Interviewer: What surface of the target does this binder cover?

Designer: A patch of helices, loops and a little strand on a DUF1413 domain-containing protein from Pseudomonadota. The binder is a nanobody. All structures and binding outcomes here are computed predictions, not measurements.

Interviewer: The target sequence is: MDQVLQSRLQKTLSERPPGLFHFPEVYGRGWSGLYIGDRVKLGNDFLRLVRQGRFEGVEDTGDKKRGGRLYRKVRGRRDRDGAG

The starting nanobody is: QVQLQESGGGLVQAGGSLRLSCTTSGRTDDVSLISWFRQAPGEEREFVGAIWLSDDRTDYADSVKGRFTISRDNAKNTFYLQMNSLKTEDTAVYYCAALEFFEDYDGFDILYWGQGTQVTVSS

Folding the sequences together gives this model.
């Protein structure tokens, strides 16, 4: 995953409210137009980068609910996970 | 849980051919497609191709189109990657992977990575 895309994803994630999401929702416009190989690669790249801590405040929940792998955008200092 | 085991890797001369196998076991009802990836030393894993289990439709990376073919043998629970006209840049560890497709999000998730099989193409 190139640095331009990583920066775009970081900006999009910083602007989202805390909560659950699937990666295509964060990738956004143009996802459906991607070739299958690109969609598979990008999805796997995002998972690896999240697990490496490359996206601040984003975690892999380990769950595949509501039609796919779920990630969580963590709340700020008012987040109960942060207090706990 | 689906499991995968690759076989058939080895040393082959440029211009030659090799067929890899990916044998599936375990529960497959969540598997939407079987995909091949490869990883050369110092590189990230790269998509090679996939076959959809619903209709056997195949998709390939541009770098291998016309040279590689994916097929299946349902009786043996086995998928094949036929590699023809091999080039030295095809040298890599080849992985098969079982993927689930989520239509609502147009997204994929990897259920299982095989262990990988080495392919070395010499000049």

Numbering is sequential along each chain, with no antibody scheme, and every mutation is in the binder. We begin with Y105H in CDR3, the third binding loop. The start has no reliable pose, so the tyrosine's contacts are unknown. How would you describe the impact on binding?

Designer: Negligible, the predictions suggest. The smaller, more polar ring leaves the pose uncertain, and the start remains the current lead.

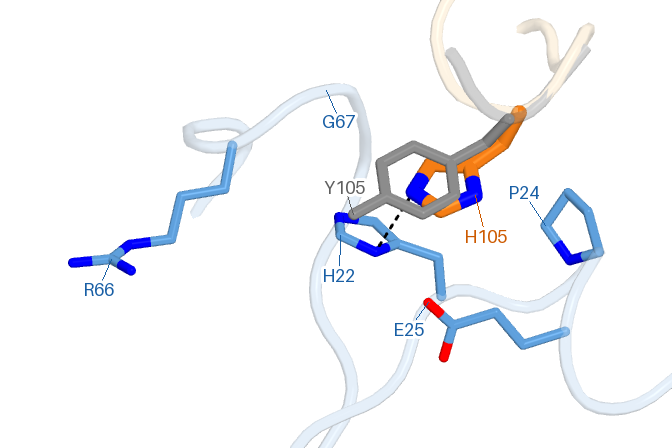
Y105H near target H22, P24, E25 and R66, with the old side chain gray, the new one orange and target residues blue. The close-ups each come from a single predicted structure, whose polar contacts are dashed; the text counts only contacts that most of the models share.

Interviewer: Suppose someone swaps in D109N and L111W, at CDR3 positions whose partners are also unknown. Is that an upgrade?

Designer: No, a predicted downgrade. The pair removes a negative charge and adds a bulky ring, but I can't separate their effects or place either residue.

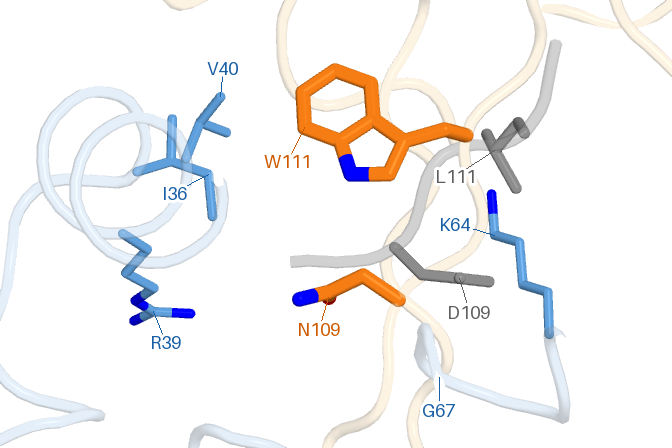
D109N and L111W near target I36, R39, V40 and K64, with the old binder laid onto the new pose.

Interviewer: Would F102L, at another unplaced CDR3 residue, make the binder better?

Designer: Probably not; it looks worse in the predictions. Leucine is still hydrophobic, so the ring's size or flatness may matter, though no trustworthy pose shows why.

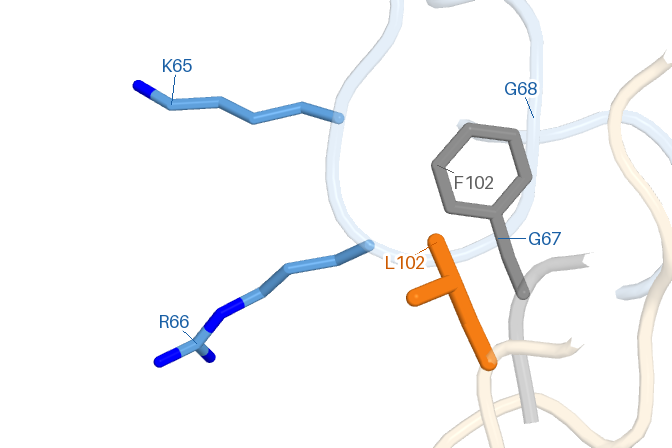
F102L beside target K65, R66, G67 and G68.

Interviewer: How does F102L with L111F bind compared with the current lead, where neither has known contacts?

Designer: More weakly, by prediction, and the pose stays unresolved. A ring at 111 apparently doesn't make up for the one removed at 102.

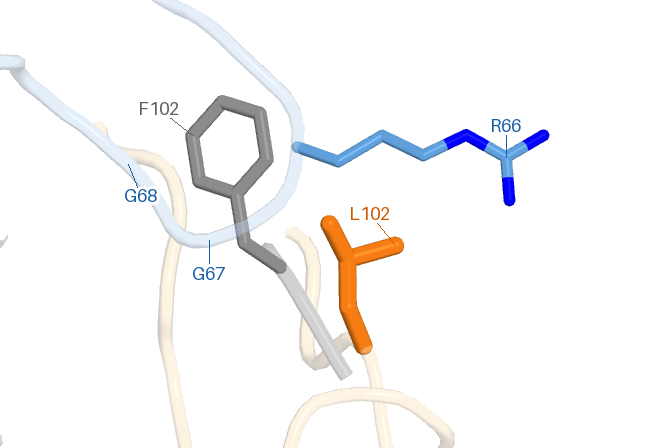
F102L in the double mutant, with target R66, G67 and G68.

Interviewer: Is complex formation favoured or disfavoured by Y105H with F108R, again with no contacts to go on?

Designer: It's predicted to be disfavoured. There is still no dependable pose, but Y105H alone changes little, so suspicion falls on replacing hydrophobic F108 with charged arginine.

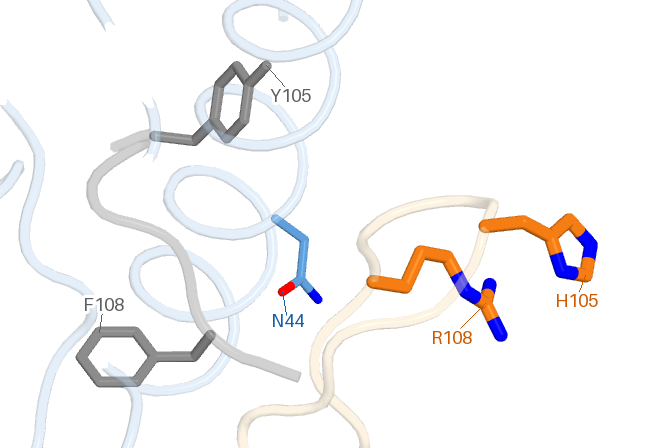
Y105H and F108R with target N44, the old binder laid onto the new pose.

Interviewer: Evaluate the effect of G107Y on affinity. This CDR3 glycine has no side chain and no established partners.

Designer: Predicted affinity increases greatly, and this becomes the current lead. The complex now has a well-defined pose, with Y107 nestled against target F23, P24, W31, G43 and G68. The ring probably fills a largely hydrophobic pocket, and replacing flexible glycine may also steady the loop.

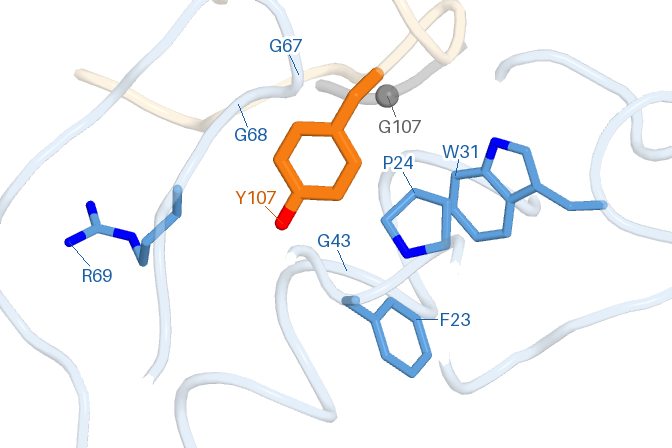
G107Y among target F23, P24, W31, G43 and G68.

Interviewer: The next round pairs D106Q with D109E. D106 hydrogen-bonds through its backbone to target R39, and D109 forms salt bridges with target K64 and R69. What's the impact?

Designer: Positive, according to the predictions, so both join G107Y in the current lead. Those contacts persist, while binder F102 loses touch with target K65. Glutamate's longer reach may suit the two positive partners, but this round can't assign the credit.

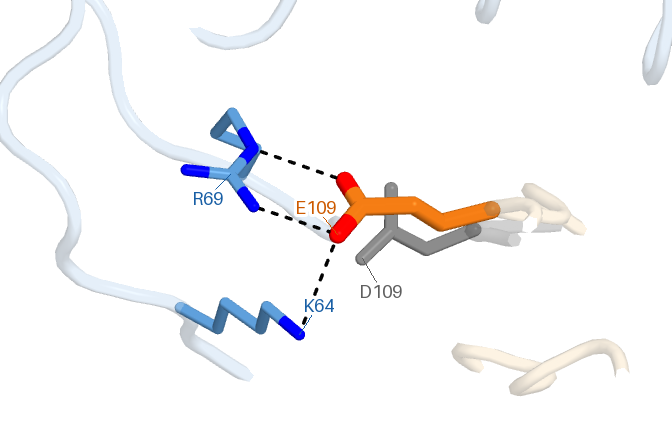
D109E with target K64 and R69.

Interviewer: F102 now lies against the target loop at K64, R66, G67 and G68. Would F102E be an upgrade?

Designer: No, a large predicted downgrade. E102 hydrogen-bonds to the backbone of target G67 and touches both glycines, but gives up K64 and R66. Despite some new contacts elsewhere, binder D104 loses its backbone bond to target R66, and Y107 slips from target G68. Even this positively charged loop seems to prefer a broad nonpolar face here.

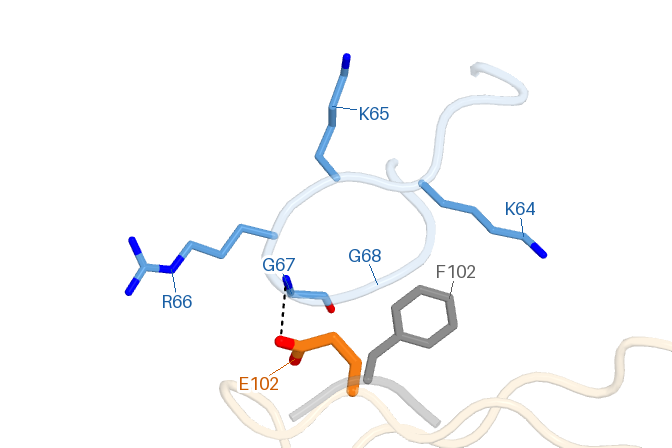
F102E against the target loop from K64 to G68.

Interviewer: In CDR1, L33 only grazes target I36. Would L33D improve things?

Designer: Probably not; the prediction is far worse. D33 finds no lasting partner, and binder F108 loses contact with target R39, although Y105 gains a hydrogen bond to target E25. So slight an original contact hardly explains the drop. Perhaps leucine supports CDR3, or a charge is costly beside a hydrophobic patch.

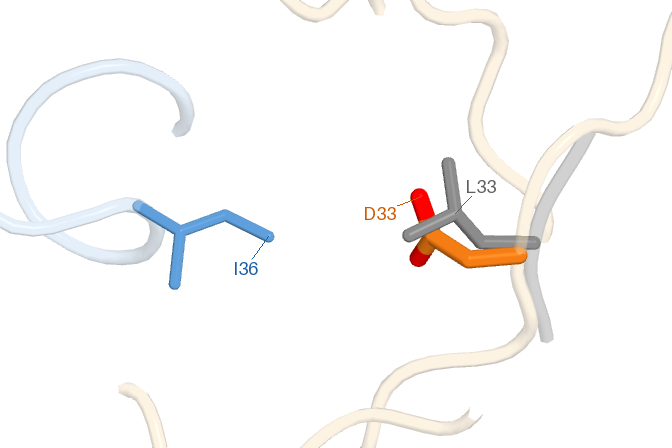
L33D near target I36.

Interviewer: F102A changes the ring lying along that target loop, and E109D shortens the acid paired with target K64 and R69. How does the double mutant compare with the current lead?

Designer: It's expected to bind far more weakly. D109 keeps both salt bridges, whereas A102 touches only target G67, and D104 again loses its backbone bond to target R66. The missing ring is a plausible cause, though the shorter acid may contribute.

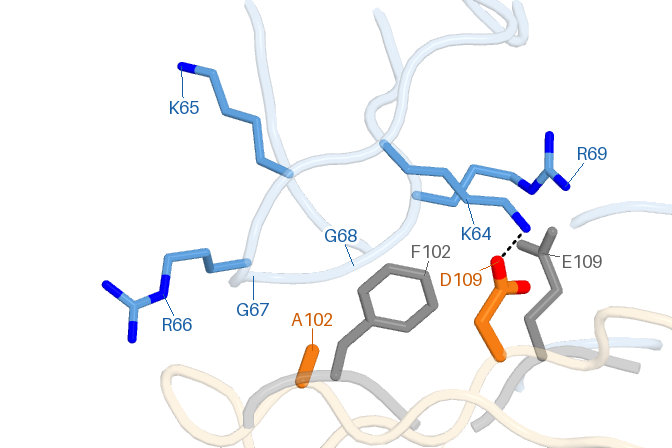
F102A and E109D with target residues K64 through R69.

Interviewer: Q106 holds target R39 through a backbone hydrogen bond. Does Q106G favour or disfavour the complex?

Designer: Neither; predicted formation is about the same, and Q106 stays. Glycine makes the same bond, which needs no side chain.

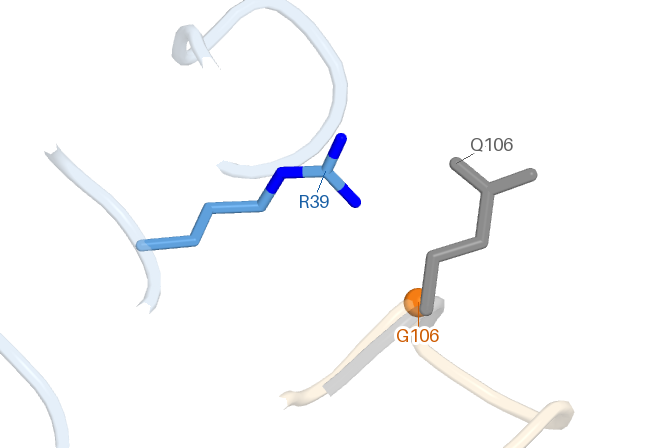
Q106G beside target R39.

Interviewer: Y107 sits among target F23, P24, W31, G43 and G68. What does Y107L do to affinity?

Designer: Computed affinity decreases. Leucine keeps P24 and W31 but misses the rest, suggesting that this pocket needs a ring's reach as well as hydrophobicity.

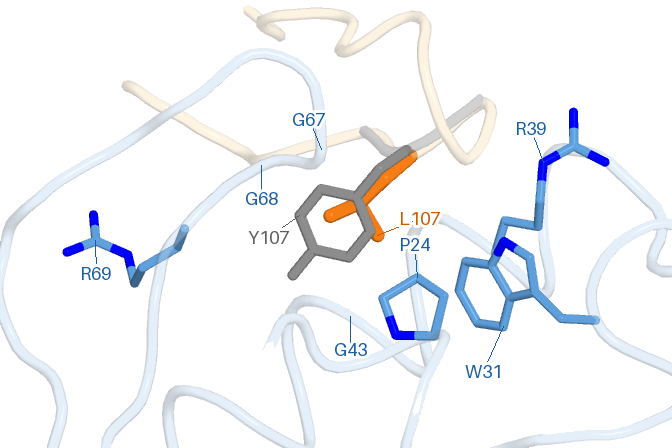
Y107L with target P24, W31, G43 and G68.

Interviewer: Back at Q106 and its backbone bond to target R39, how would you describe the impact of Q106W?

Designer: Negligible, as modelled. The bond survives, and binder Y105 adds its own backbone bond to R39 without evident benefit. With both glycine and tryptophan tolerated, this side chain probably matters little.

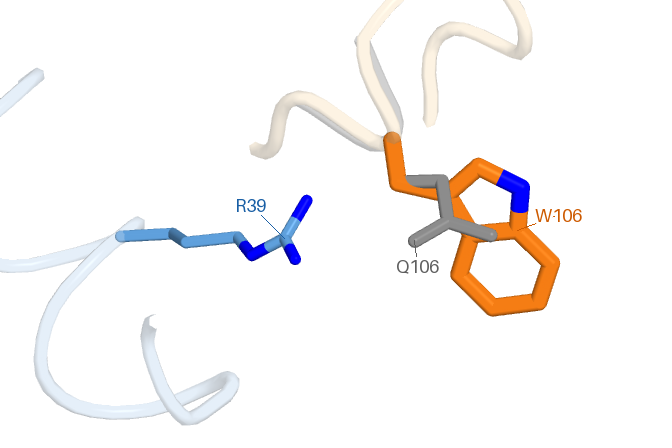
Q106W beside target R39.

Interviewer: Y107 occupies its pocket, while F108 rests on target I36, R39 and V40. Would Y107H with F108N be an upgrade?

Designer: No, a steep predicted downgrade, and the binder can no longer be placed reliably. Making both neighbours smaller and more polar probably strips away central hydrophobic packing, though I can't divide the blame.

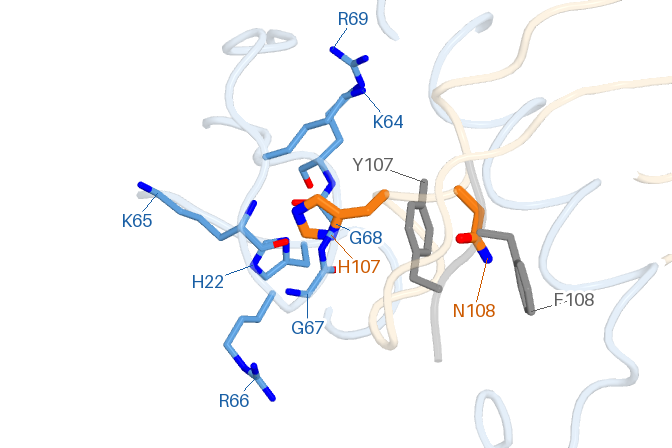
Y107H and F108N laid onto the earlier design's pose, with target H22 and K64 through R69.

Interviewer: Would E109W, replacing the acid that bridges target K64 and R69, make the binder better?

Designer: Probably not; it's predicted to be far worse, and the pose becomes uncertain. Tryptophan can't form salt bridges, and its bulk may crowd the site.

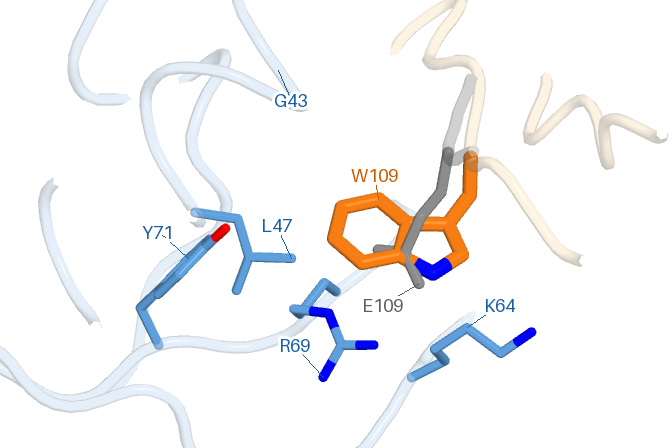
E109W near target L47, K64, R69 and Y71.

Interviewer: D104 meets target R66 through packing, a salt bridge and a backbone-to-backbone bond, and Q106 bonds to target R39. How does D104E with Q106G bind?

Designer: Much as the current lead does, by prediction, so neither is kept. Both backbone bonds remain. E104 loses the salt bridge but now touches target G67 and hydrogen-bonds to its backbone, possibly an even trade.

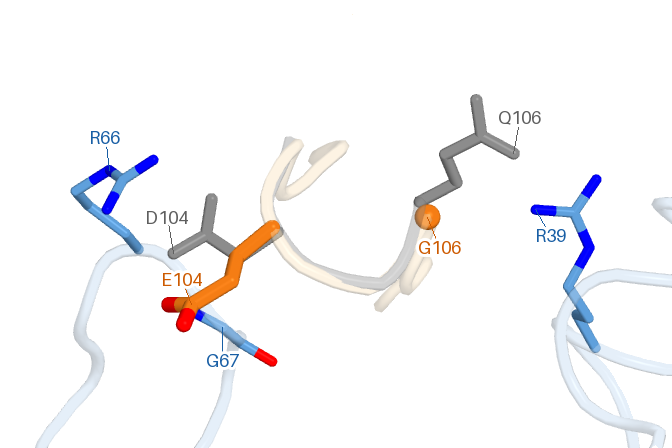
D104E and Q106G with target R39, R66 and G67.

Interviewer: F102Y adds a hydroxyl to the ring on the target loop, and Y107F removes one from the ring in the pocket. Is complex formation favoured?

Designer: Disfavoured, the predictions say. Y102 keeps the same partners, while F107 retains target P24, W31 and G43 but loses F23 and G68. The hydroxyl at 107 may help seat the ring, although a penalty at 102 is also possible.

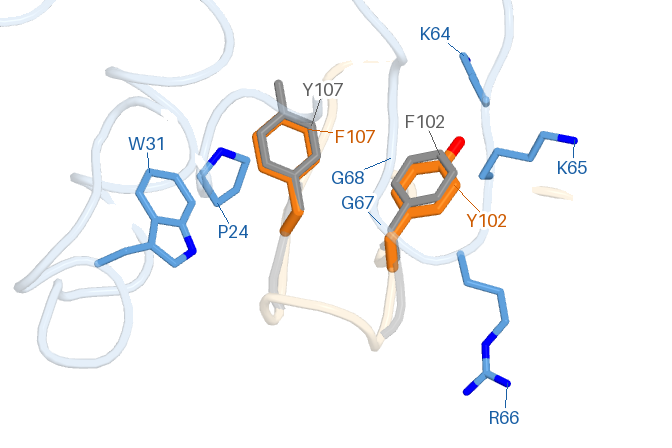
Y107F and F102Y with target P24, W31 and K64 through G68.

Interviewer: In CDR3, L99 touches target V40, and I110 touches target V40 and N44. Evaluate L99I with I110P.

Designer: Modelled affinity decreases. Both new residues still reach V40, but P110 loses N44. Proline may also distort the backbone, though neither mutation is tested alone.

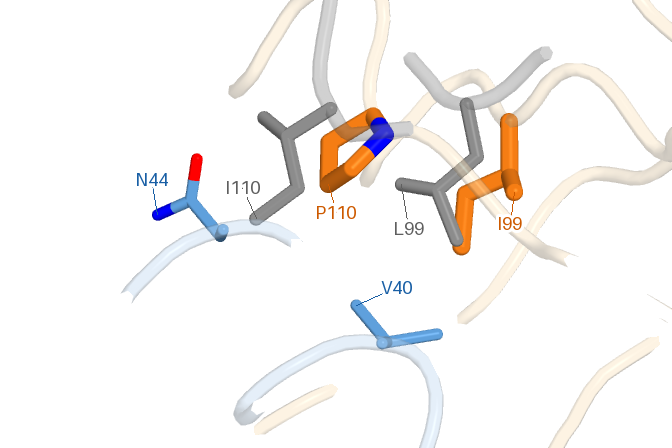
I110P and L99I with target V40 and N44.

Interviewer: E100, also in CDR3, forms a salt bridge with target K64. What's the impact of E100Q?

Designer: Negligible in the predictions, so E100 stays. Glutamine hydrogen-bonds to the same lysine, and that neutral contact seems sufficient.

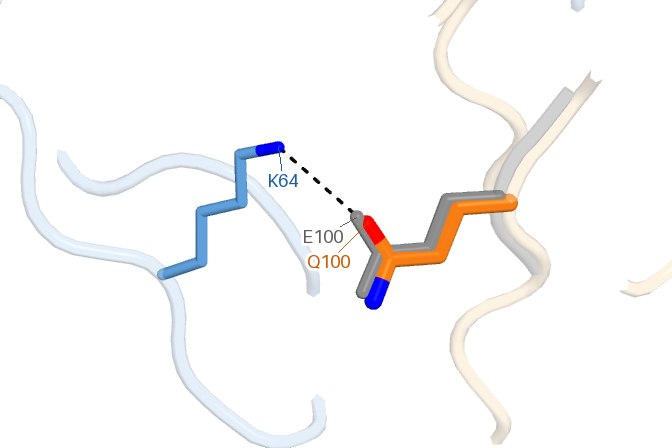
E100Q beside target K64.

Interviewer: Which design comes out best overall?

Designer: The one carrying D106Q, G107Y and D109E, which has a confidently modelled interface and is predicted to bind far better than the start. Its sequence is: QVQLQESGGGLVQAGGSLRLSCTTSGRTDDVSLISWFRQAPGEEREFVGAIWLSDDRTDYADSVKGRFTISRDNAKNTFYLQMNSLKTEDTAVYYCAALEFFEDYQYFEILYWGQGTQVTVSS

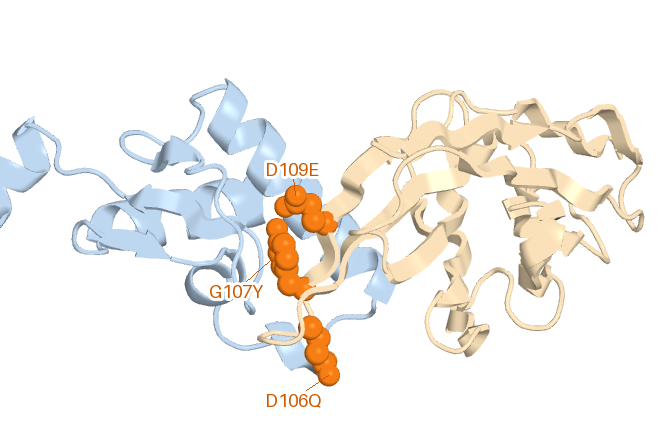
The whole complex, target pale blue and binder pale orange, with the side chains from D106Q, G107Y and D109E as orange spheres.

Interviewer: So what does this target want from a binder?

Designer: The predictions favour a CDR3 that combines aromatic packing with a well-placed acid. That means tyrosine at 107 against target F23, P24 and W31, phenylalanine at 102 along the target's K64 to G68 loop, and an acid at 109, probably best as glutamate, facing target K64 and R69. Paired mutations suggest keeping hydrophobic F108 and I110 around target V40.

The binder's framework also makes contact, though these positions go untested: F37 meets target V40, F47 covers target Y35 to G37, and E44 pairs with target K41. Binder position 106 is permissive, and 100 and 104 appear to accept conservative changes. The predictions argue against an acid at 33 or 102, tryptophan at 109, and trading the rings at 102 and 107 for smaller side chains.